The starting design was a 69-residue helical minibinder, set against a response regulator from Fulvivirga (the target sequence may be one domain of the protein). The structures and outcomes described here are all computed predictions, and none was measured in an assay.

Target: MASKILVYDDDSDILEICKYILESRGYEVFTRQTCGQVLDDLKEVRPDAVIMDNWIPTIGGVRATQLIKQDEEFFKTPVLLFTASKNAQALAIEGGADDYMEKPFSLKAMEEAVKRLLSASN

Starting design: SLLRDMIKDLIRRVRQVLSVIDFDPNDPHRKRLAKRLQRIIAEAAGSTSIKKIRELEPEFHETKILIAQ

Predicted starting complex, target first:
């Protein structure tokens, strides 16, 4: 069974690029443009990892990550936080994210980060 | 007004890809893809027709696929 990756970003062009590269690596990819329904999304998709953009409506990626990590069912789901902020590490700590990646990012670095997230969760 | 809105939208979307993805200037393939996006911006900015903007959308799409390769 292919690992399921759920990607949150409000930019559809960035989502397309992420989907293309991750699918070409054998992942099953699901995308969302808003994060206010994050727990419902997790119940529906049951992802093996989440990539969460920080600047995403309606509640933001930090709060969405907090909701995941406070949930009794999904708190172990690995979360990679994307951010353009110079305070990326602090935002990841605030949300409880398992890792972070600053924008701009290389697609190779994103692939490697996803592999690390999935390995740590096993 | 419609044309202007379409130009602004396409340019904004292409610029976002350029700002979010790290195009390594030392990789000739990545450099060519970044230049291709910059060309799309320039052609959109100089466009005087809706037909031209619609023709640029598939070029942008194909470039997104190539970026992911």
């Amino acid at each position: 069974m292919a690992s399921k990756i759920l990607v949150y970003d409000d930019d559809s062009d960035i989502l397309e690029i992420c989907k293309y590269i991750l699918e070409s690596r054998g992942y099953e990819v699901f995308t969302r443009q808003t994060c206010g329904q994050v727990l419902d999304d997790l119940k529906e998709v049951r992802p093996d990892a989440v990539i969460m953009d920080n600047w995403i409506p309606t509640i933001g990626g930090v709060r969405a990550t907090q909701l995941i990590k406070q949930d009794e069912e999904f708190f172990k789901t690995p979360v990679l936080l994307f951010t353009a902020s110079k305070n990326a590490q602090a935002l990841a700590i605030e949300g409880g994210a398992d890792d972070y990646m600053e924008k701009p990012f290389s697609l190779k670095a994103m692939e490697e980060a996803v592999k690390r997230l999935l390995s740590a969760s096993n | 007004s419609l044309l202007r809105d379409m130009i602004k939208d396409l340019i904004r979307r292409v610029r976002q890809v350029l700002s979010v993805i790290d195009f390594d200037p030392n990789d000739p393939h990545r450099k060519r893809l970044a230049k291709r996006l910059q060309r799309i911006i320039a052609e959109a900015a100089g466009s005087t027709s809706i037909k031209k903007i619609r023709e640029l959308e598939p070029e942008f799409h194909e470039t997104k696929i190539l970026i992911a390769q």

The binder sat on the target through helix 1, the loop after it, and helix 3. In helix 1, R13 formed a salt bridge with target D13, V17 rested on target I17, and V20 lay against target I14, K103 and F105. In the loop, binder I21 touched target F105, while D22 ran along target P104, F105 and S106. The backbones of V20 and D22 were both hydrogen-bonded to that of F105.

From helix 3, F60 met target D13, and K64 lay across target D13 and I17, forming salt bridges with target D13 and E16. Binder I65 touched target Y20, I67 touched target I17, and A68 sat against target Y20 and I21. Each round made a replacement in the incumbent, the best design up to that point, and was judged against it.

The first round, I21M in the binder's loop, was predicted to be strongly deleterious. Isoleucine had leaned on target F105, and with methionine the binder could not be placed reliably. Both residues are hydrophobic, so the position may depend on the compact, branched shape of isoleucine as well.

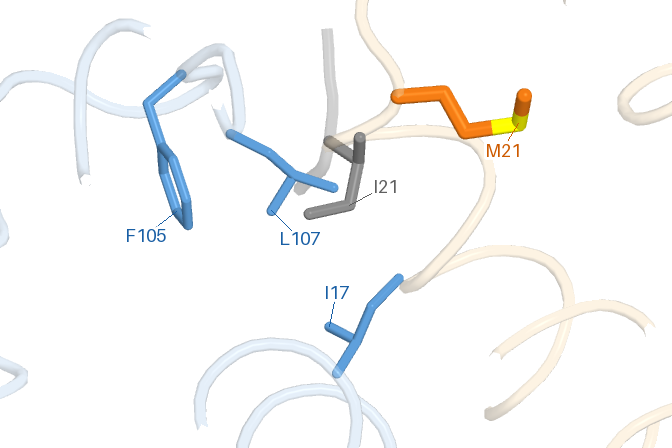
Binder I21M near target I17, F105 and L107, with the old side chain in gray, the new one in orange and target residues in blue. In every panel, a dashed line is a polar contact in that particular model; only those that persist from model to model count as bonds in the text.

I65E, in helix 3, was computed to be unfavorable. Glutamate still lay against target Y20, as isoleucine had, and binder I21 gained a contact with target I17. The likely cost was in character: a carboxylate is a poorer partner than a hydrocarbon for the face of an aromatic ring.

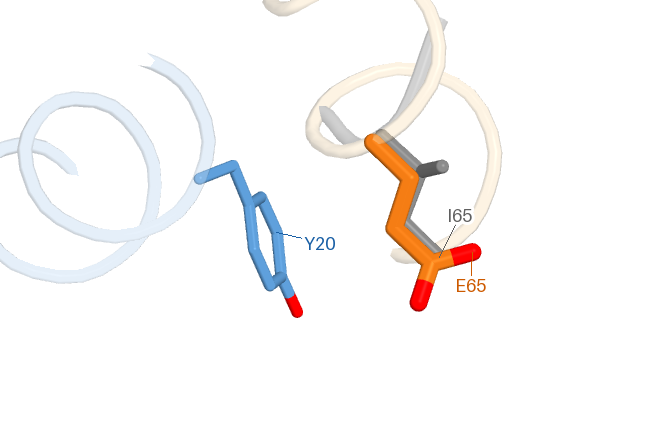
Binder I65E beside target Y20.

In round 3, V17E was predicted to be highly deleterious. The helix 1 valine had made a nonpolar contact with target I17, and the variant had no dependable binding mode. Glutamate would bring a negative charge onto a hydrophobic spot close to target D13, which probably suited neither neighbor.

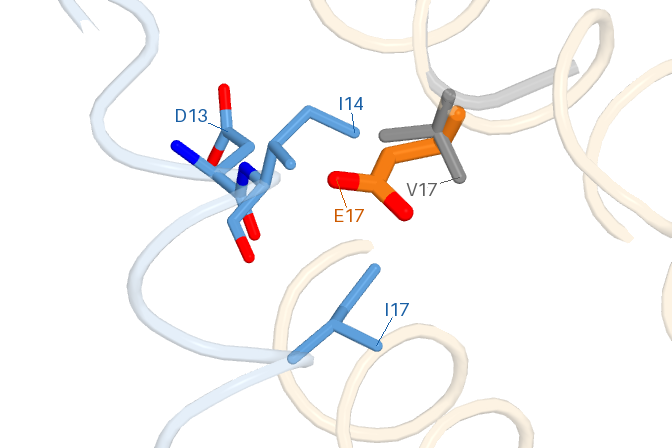
Binder V17E, laid onto the earlier design's pose, with target D13, I14 and I17.

K64H came next and was computed to be very unfavorable. Lysine had done two jobs from helix 3, covering target I17 with its carbon chain and pairing its charge with target D13 and E16. Histidine is shorter and mostly uncharged, so it presumably could not do both, and the model found no convincing complex.

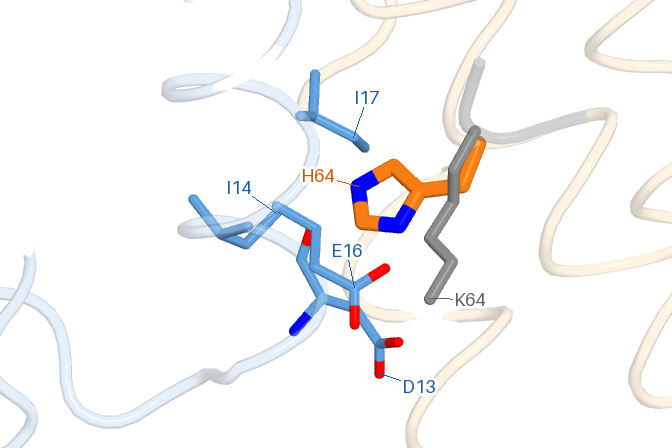
Binder K64H, superposed on the earlier design's pose, among target D13, I14, E16 and I17.

Reversing the charge at that position with K64E was also predicted to be strongly deleterious. The binder's placement again became uncertain. A carboxylate where lysine had bridged target D13 and E16 would be expected to turn attraction into repulsion.

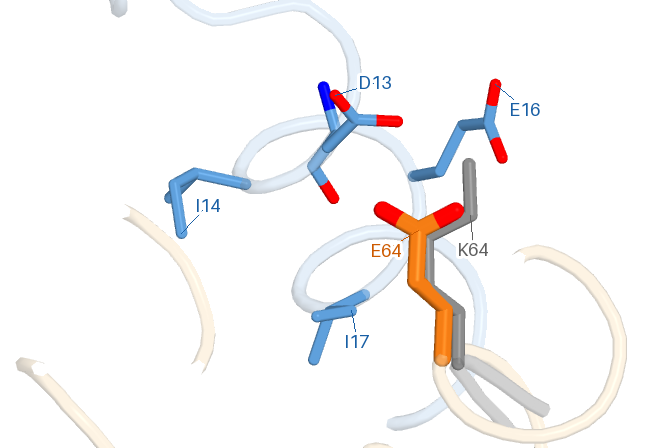
Binder K64E, placed in the earlier design's pose, among target D13, I14, E16 and I17.

Round 6 tried E43V in helix 2, which was computed to be markedly unfavorable. Neither glutamate nor valine kept any lasting contact with the target, so the interface did not explain the result. Valine's lower helix propensity or the loss of a surface charge may have affected the binder's own fold.

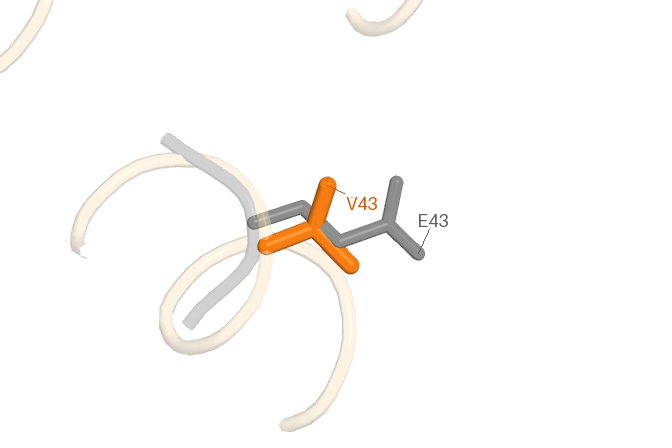
Binder E43V, with no target residue near enough to be drawn.

H61S, in helix 3, was predicted to be neutral. Histidine had only grazed target E16 and Y20, and serine made no persistent contact at all. Those glancing interactions apparently contributed little, and the starting design remained the incumbent.

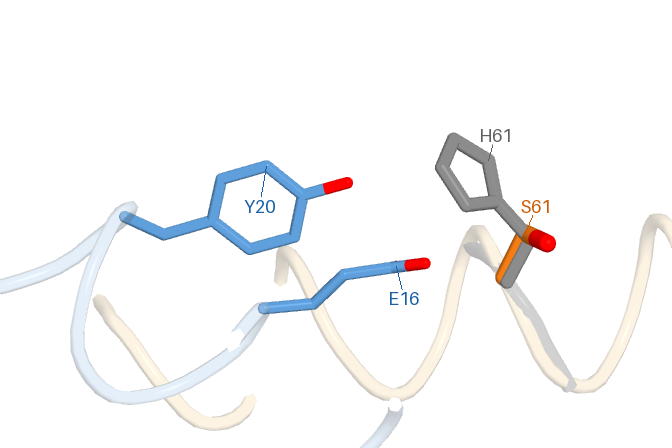
Binder H61S near target E16 and Y20.

For K64R, the computed effect was strongly unfavorable. Although arginine kept the positive charge that had paired with target D13 and E16, no trustworthy pose emerged. Taken with histidine and glutamate, this suggested that the site needed lysine's shape along with its charge: a slim chain over target I17, ending in a small cationic group.

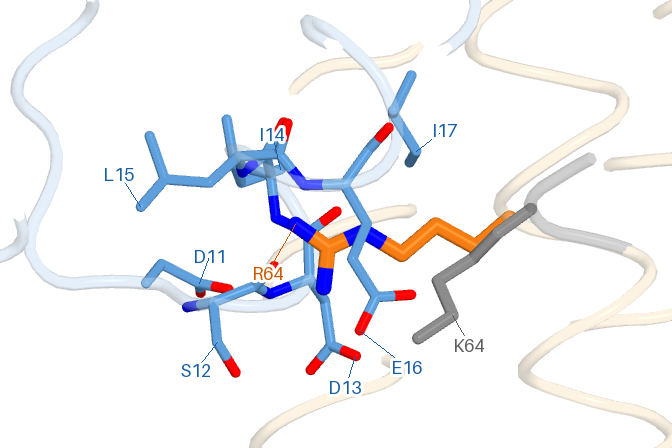
Binder K64R, laid onto the earlier design's pose, with target residues D11 through I17.

Round 9, V17A, was predicted to be highly deleterious. Alanine lacks the two methyl branches with which valine had met target I17, and the binder no longer settled in a well-defined position. Being nonpolar was evidently insufficient here, perhaps because the smaller side chain left a gap.

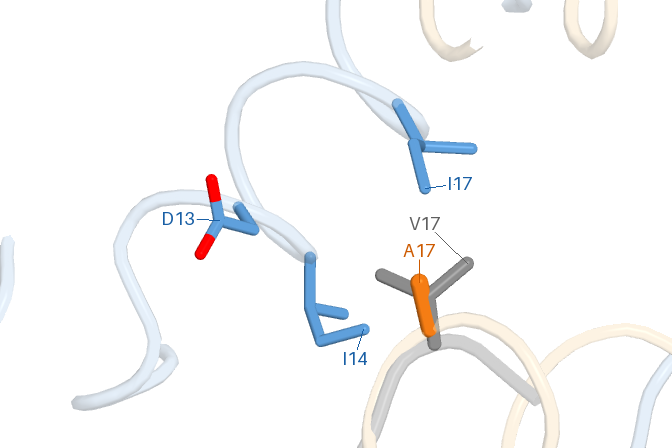
Binder V17A near target D13, I14 and I17.

V17R was computed to be very unfavorable too. It put a long, charged side chain where valine had touched target I17, and even with the acidic target D13 nearby, the complex could not be modelled with confidence. The failure of either charge and of a smaller residue pointed to a snug hydrophobic site of about valine's size.

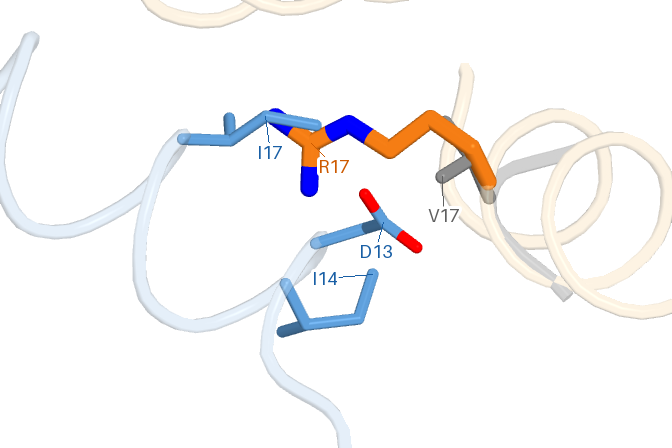
Binder V17R, superposed on the earlier design's pose, with target D13, I14 and I17.

In round 11, Q16N in helix 1 was predicted to be beneficial. Glutamine had merely brushed target D11 and I14, whereas asparagine formed a hydrogen bond with D11. Shortening the side chain by one methylene probably placed the amide better for this acidic loop residue. Binder I21 also gained a contact with target I17, though the same gain had not rescued I65E. The Q16N design became the incumbent.

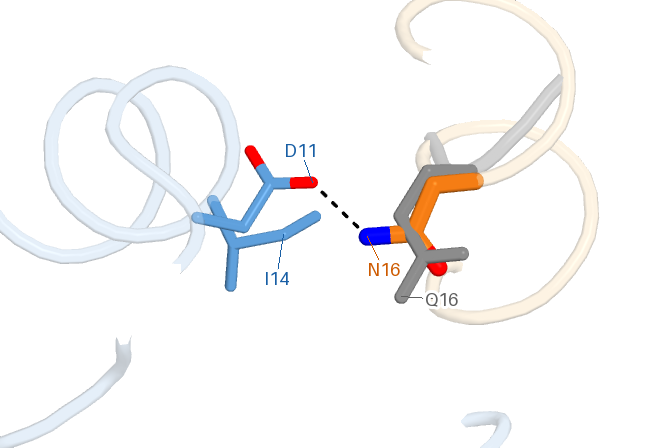
Binder Q16N beside target D11 and I14.

I21R, made on that background, was computed to be strongly unfavorable. The loop isoleucine had been touching both target I17 and F105, and arginine left the binder without a credible pose. A charged group would be costly between those nonpolar side chains. Since methionine had also fared badly, the longer, unbranched chain may have been a problem in itself.

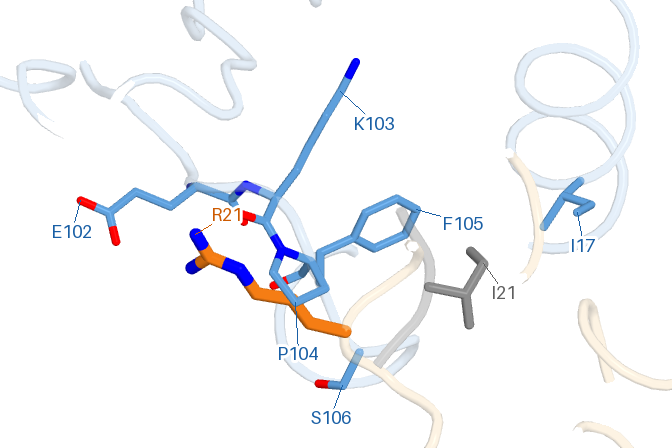
Binder I21R, placed in the earlier design's pose, with target I17 and residues E102 through S106.

The neighboring loop replacement, D22E, was predicted to be beneficial. Like aspartate, glutamate lay along target P104, F105 and S106 and kept the backbone hydrogen bond with F105, so the contacts did not account for the gain. The extra methylene may have let the carboxylate sit more comfortably, or eased the loop's conformation. The incumbent now carried Q16N+D22E.

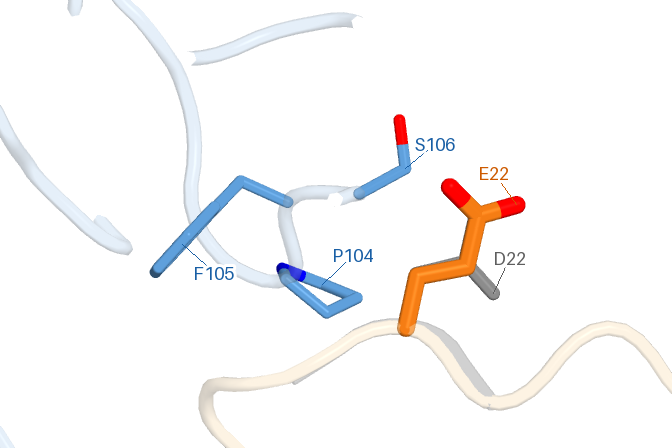
Binder D22E alongside target P104, F105 and S106.

Round 14 tested A68Q, near the end of helix 3, and it was computed to be highly unfavorable. Alanine's methyl group had fitted against target Y20 and I21, while with glutamine the docking became unreliable. A longer, polar side chain probably could not be accommodated where the two helices approached so closely.

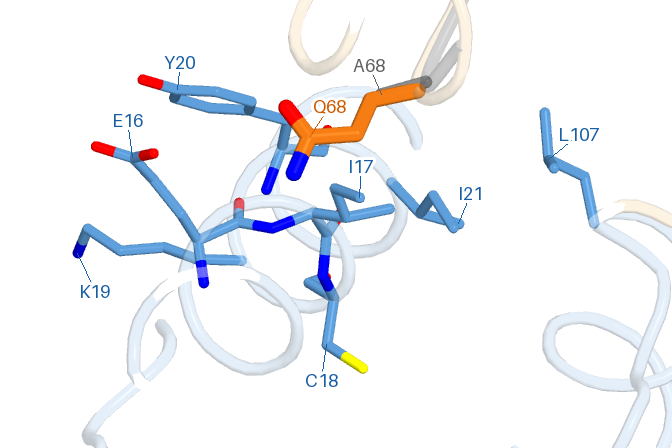
Binder A68Q, laid onto the earlier design's pose, with target residues E16 through I21 and L107.

The predicted effect of H61N was neutral. Asparagine kept a faint contact with target E16 and gave up histidine's equally faint one with target Y20. As with serine, a small polar residue seemed to serve as well as histidine at this edge of the interface, and the incumbent was retained.

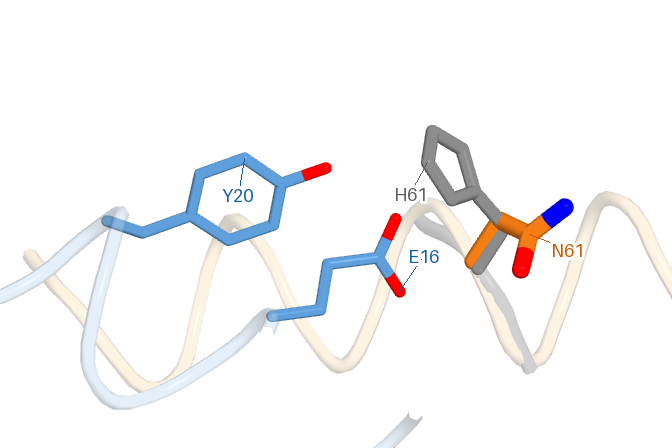
Binder H61N near target E16 and Y20.

H61F, at the same position, was predicted to be deleterious. Phenylalanine pressed against target E16, which histidine had only skimmed, and binder I21 exchanged its contact with target I17 for one with target L107. A nonpolar ring is a poor partner for a carboxylate, and its bulk may have nudged the binder out of position, so closer contact brought no advantage.

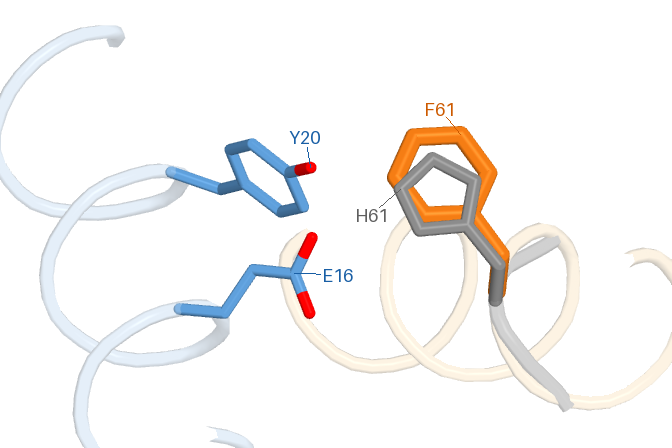
Binder H61F near target E16 and Y20.

In round 17, A68R was computed to be strongly unfavorable. Arginine still touched target Y20 and I21, as alanine had, but the interface shifted around it. Binder I21 and I67 both reached target L107, while E22 lost its packing against target F105. Together with glutamine, this suggested that a long polar side chain at position 68 disturbs the binder's seating, with effects reaching as far as the loop.

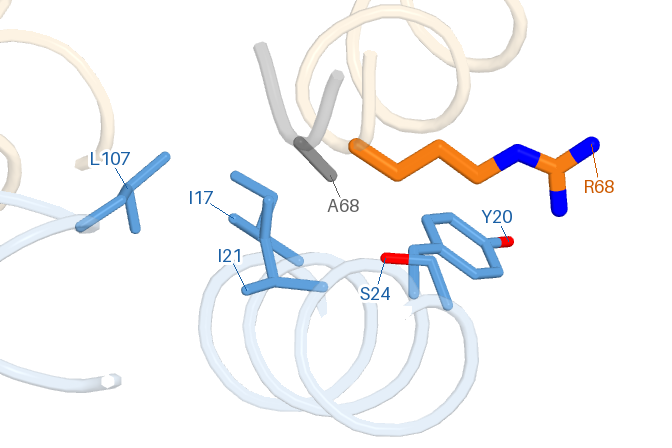
Binder A68R among target I17, Y20, I21, S24 and L107.

The best design overall was Q16N+D22E, predicted to be much more favorable than the start, with a confidently modelled interface. It kept the original contacts and added the hydrogen bond from N16 to target D11, a contact between binder I21 and target I17, and one between R30 in helix 2 and target L107.

Final design: SLLRDMIKDLIRRVRNVLSVIEFDPNDPHRKRLAKRLQRIIAEAAGSTSIKKIRELEPEFHETKILIAQ

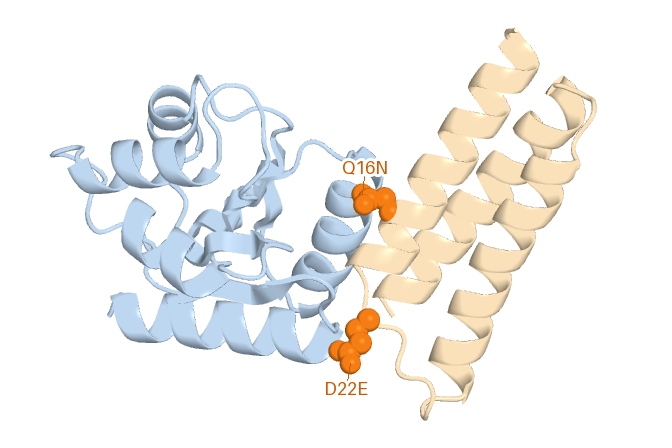
The whole final complex, with the target in pale blue, the binder in pale orange and the side chains that differ from the start as orange spheres.

For this target, the predictions favored closely fitted nonpolar side chains over the patch formed by its I17, Y20, I21 and F105. On the binder, that meant valine at 17, isoleucine at 21 and 65, and a small alanine at 68. Along the target's acidic edge, they favored lysine specifically at binder position 64, facing D13 and E16, and asparagine at 16, facing D11. Glutamate was preferred to aspartate at 22, where the backbone pairs with target F105. Binder R13, V20, F60 and I67 also carried the interface, but were never varied.

The predictions argued against charges on the hydrophobic patch, long polar residues at binder position 68, and even similar-looking replacements at 17, 21 and 64. Position 61 tolerated small polar residues but not phenylalanine. Away from the interface, they favored keeping binder E43 over valine, so a residue that does not touch the target should not be assumed free to change.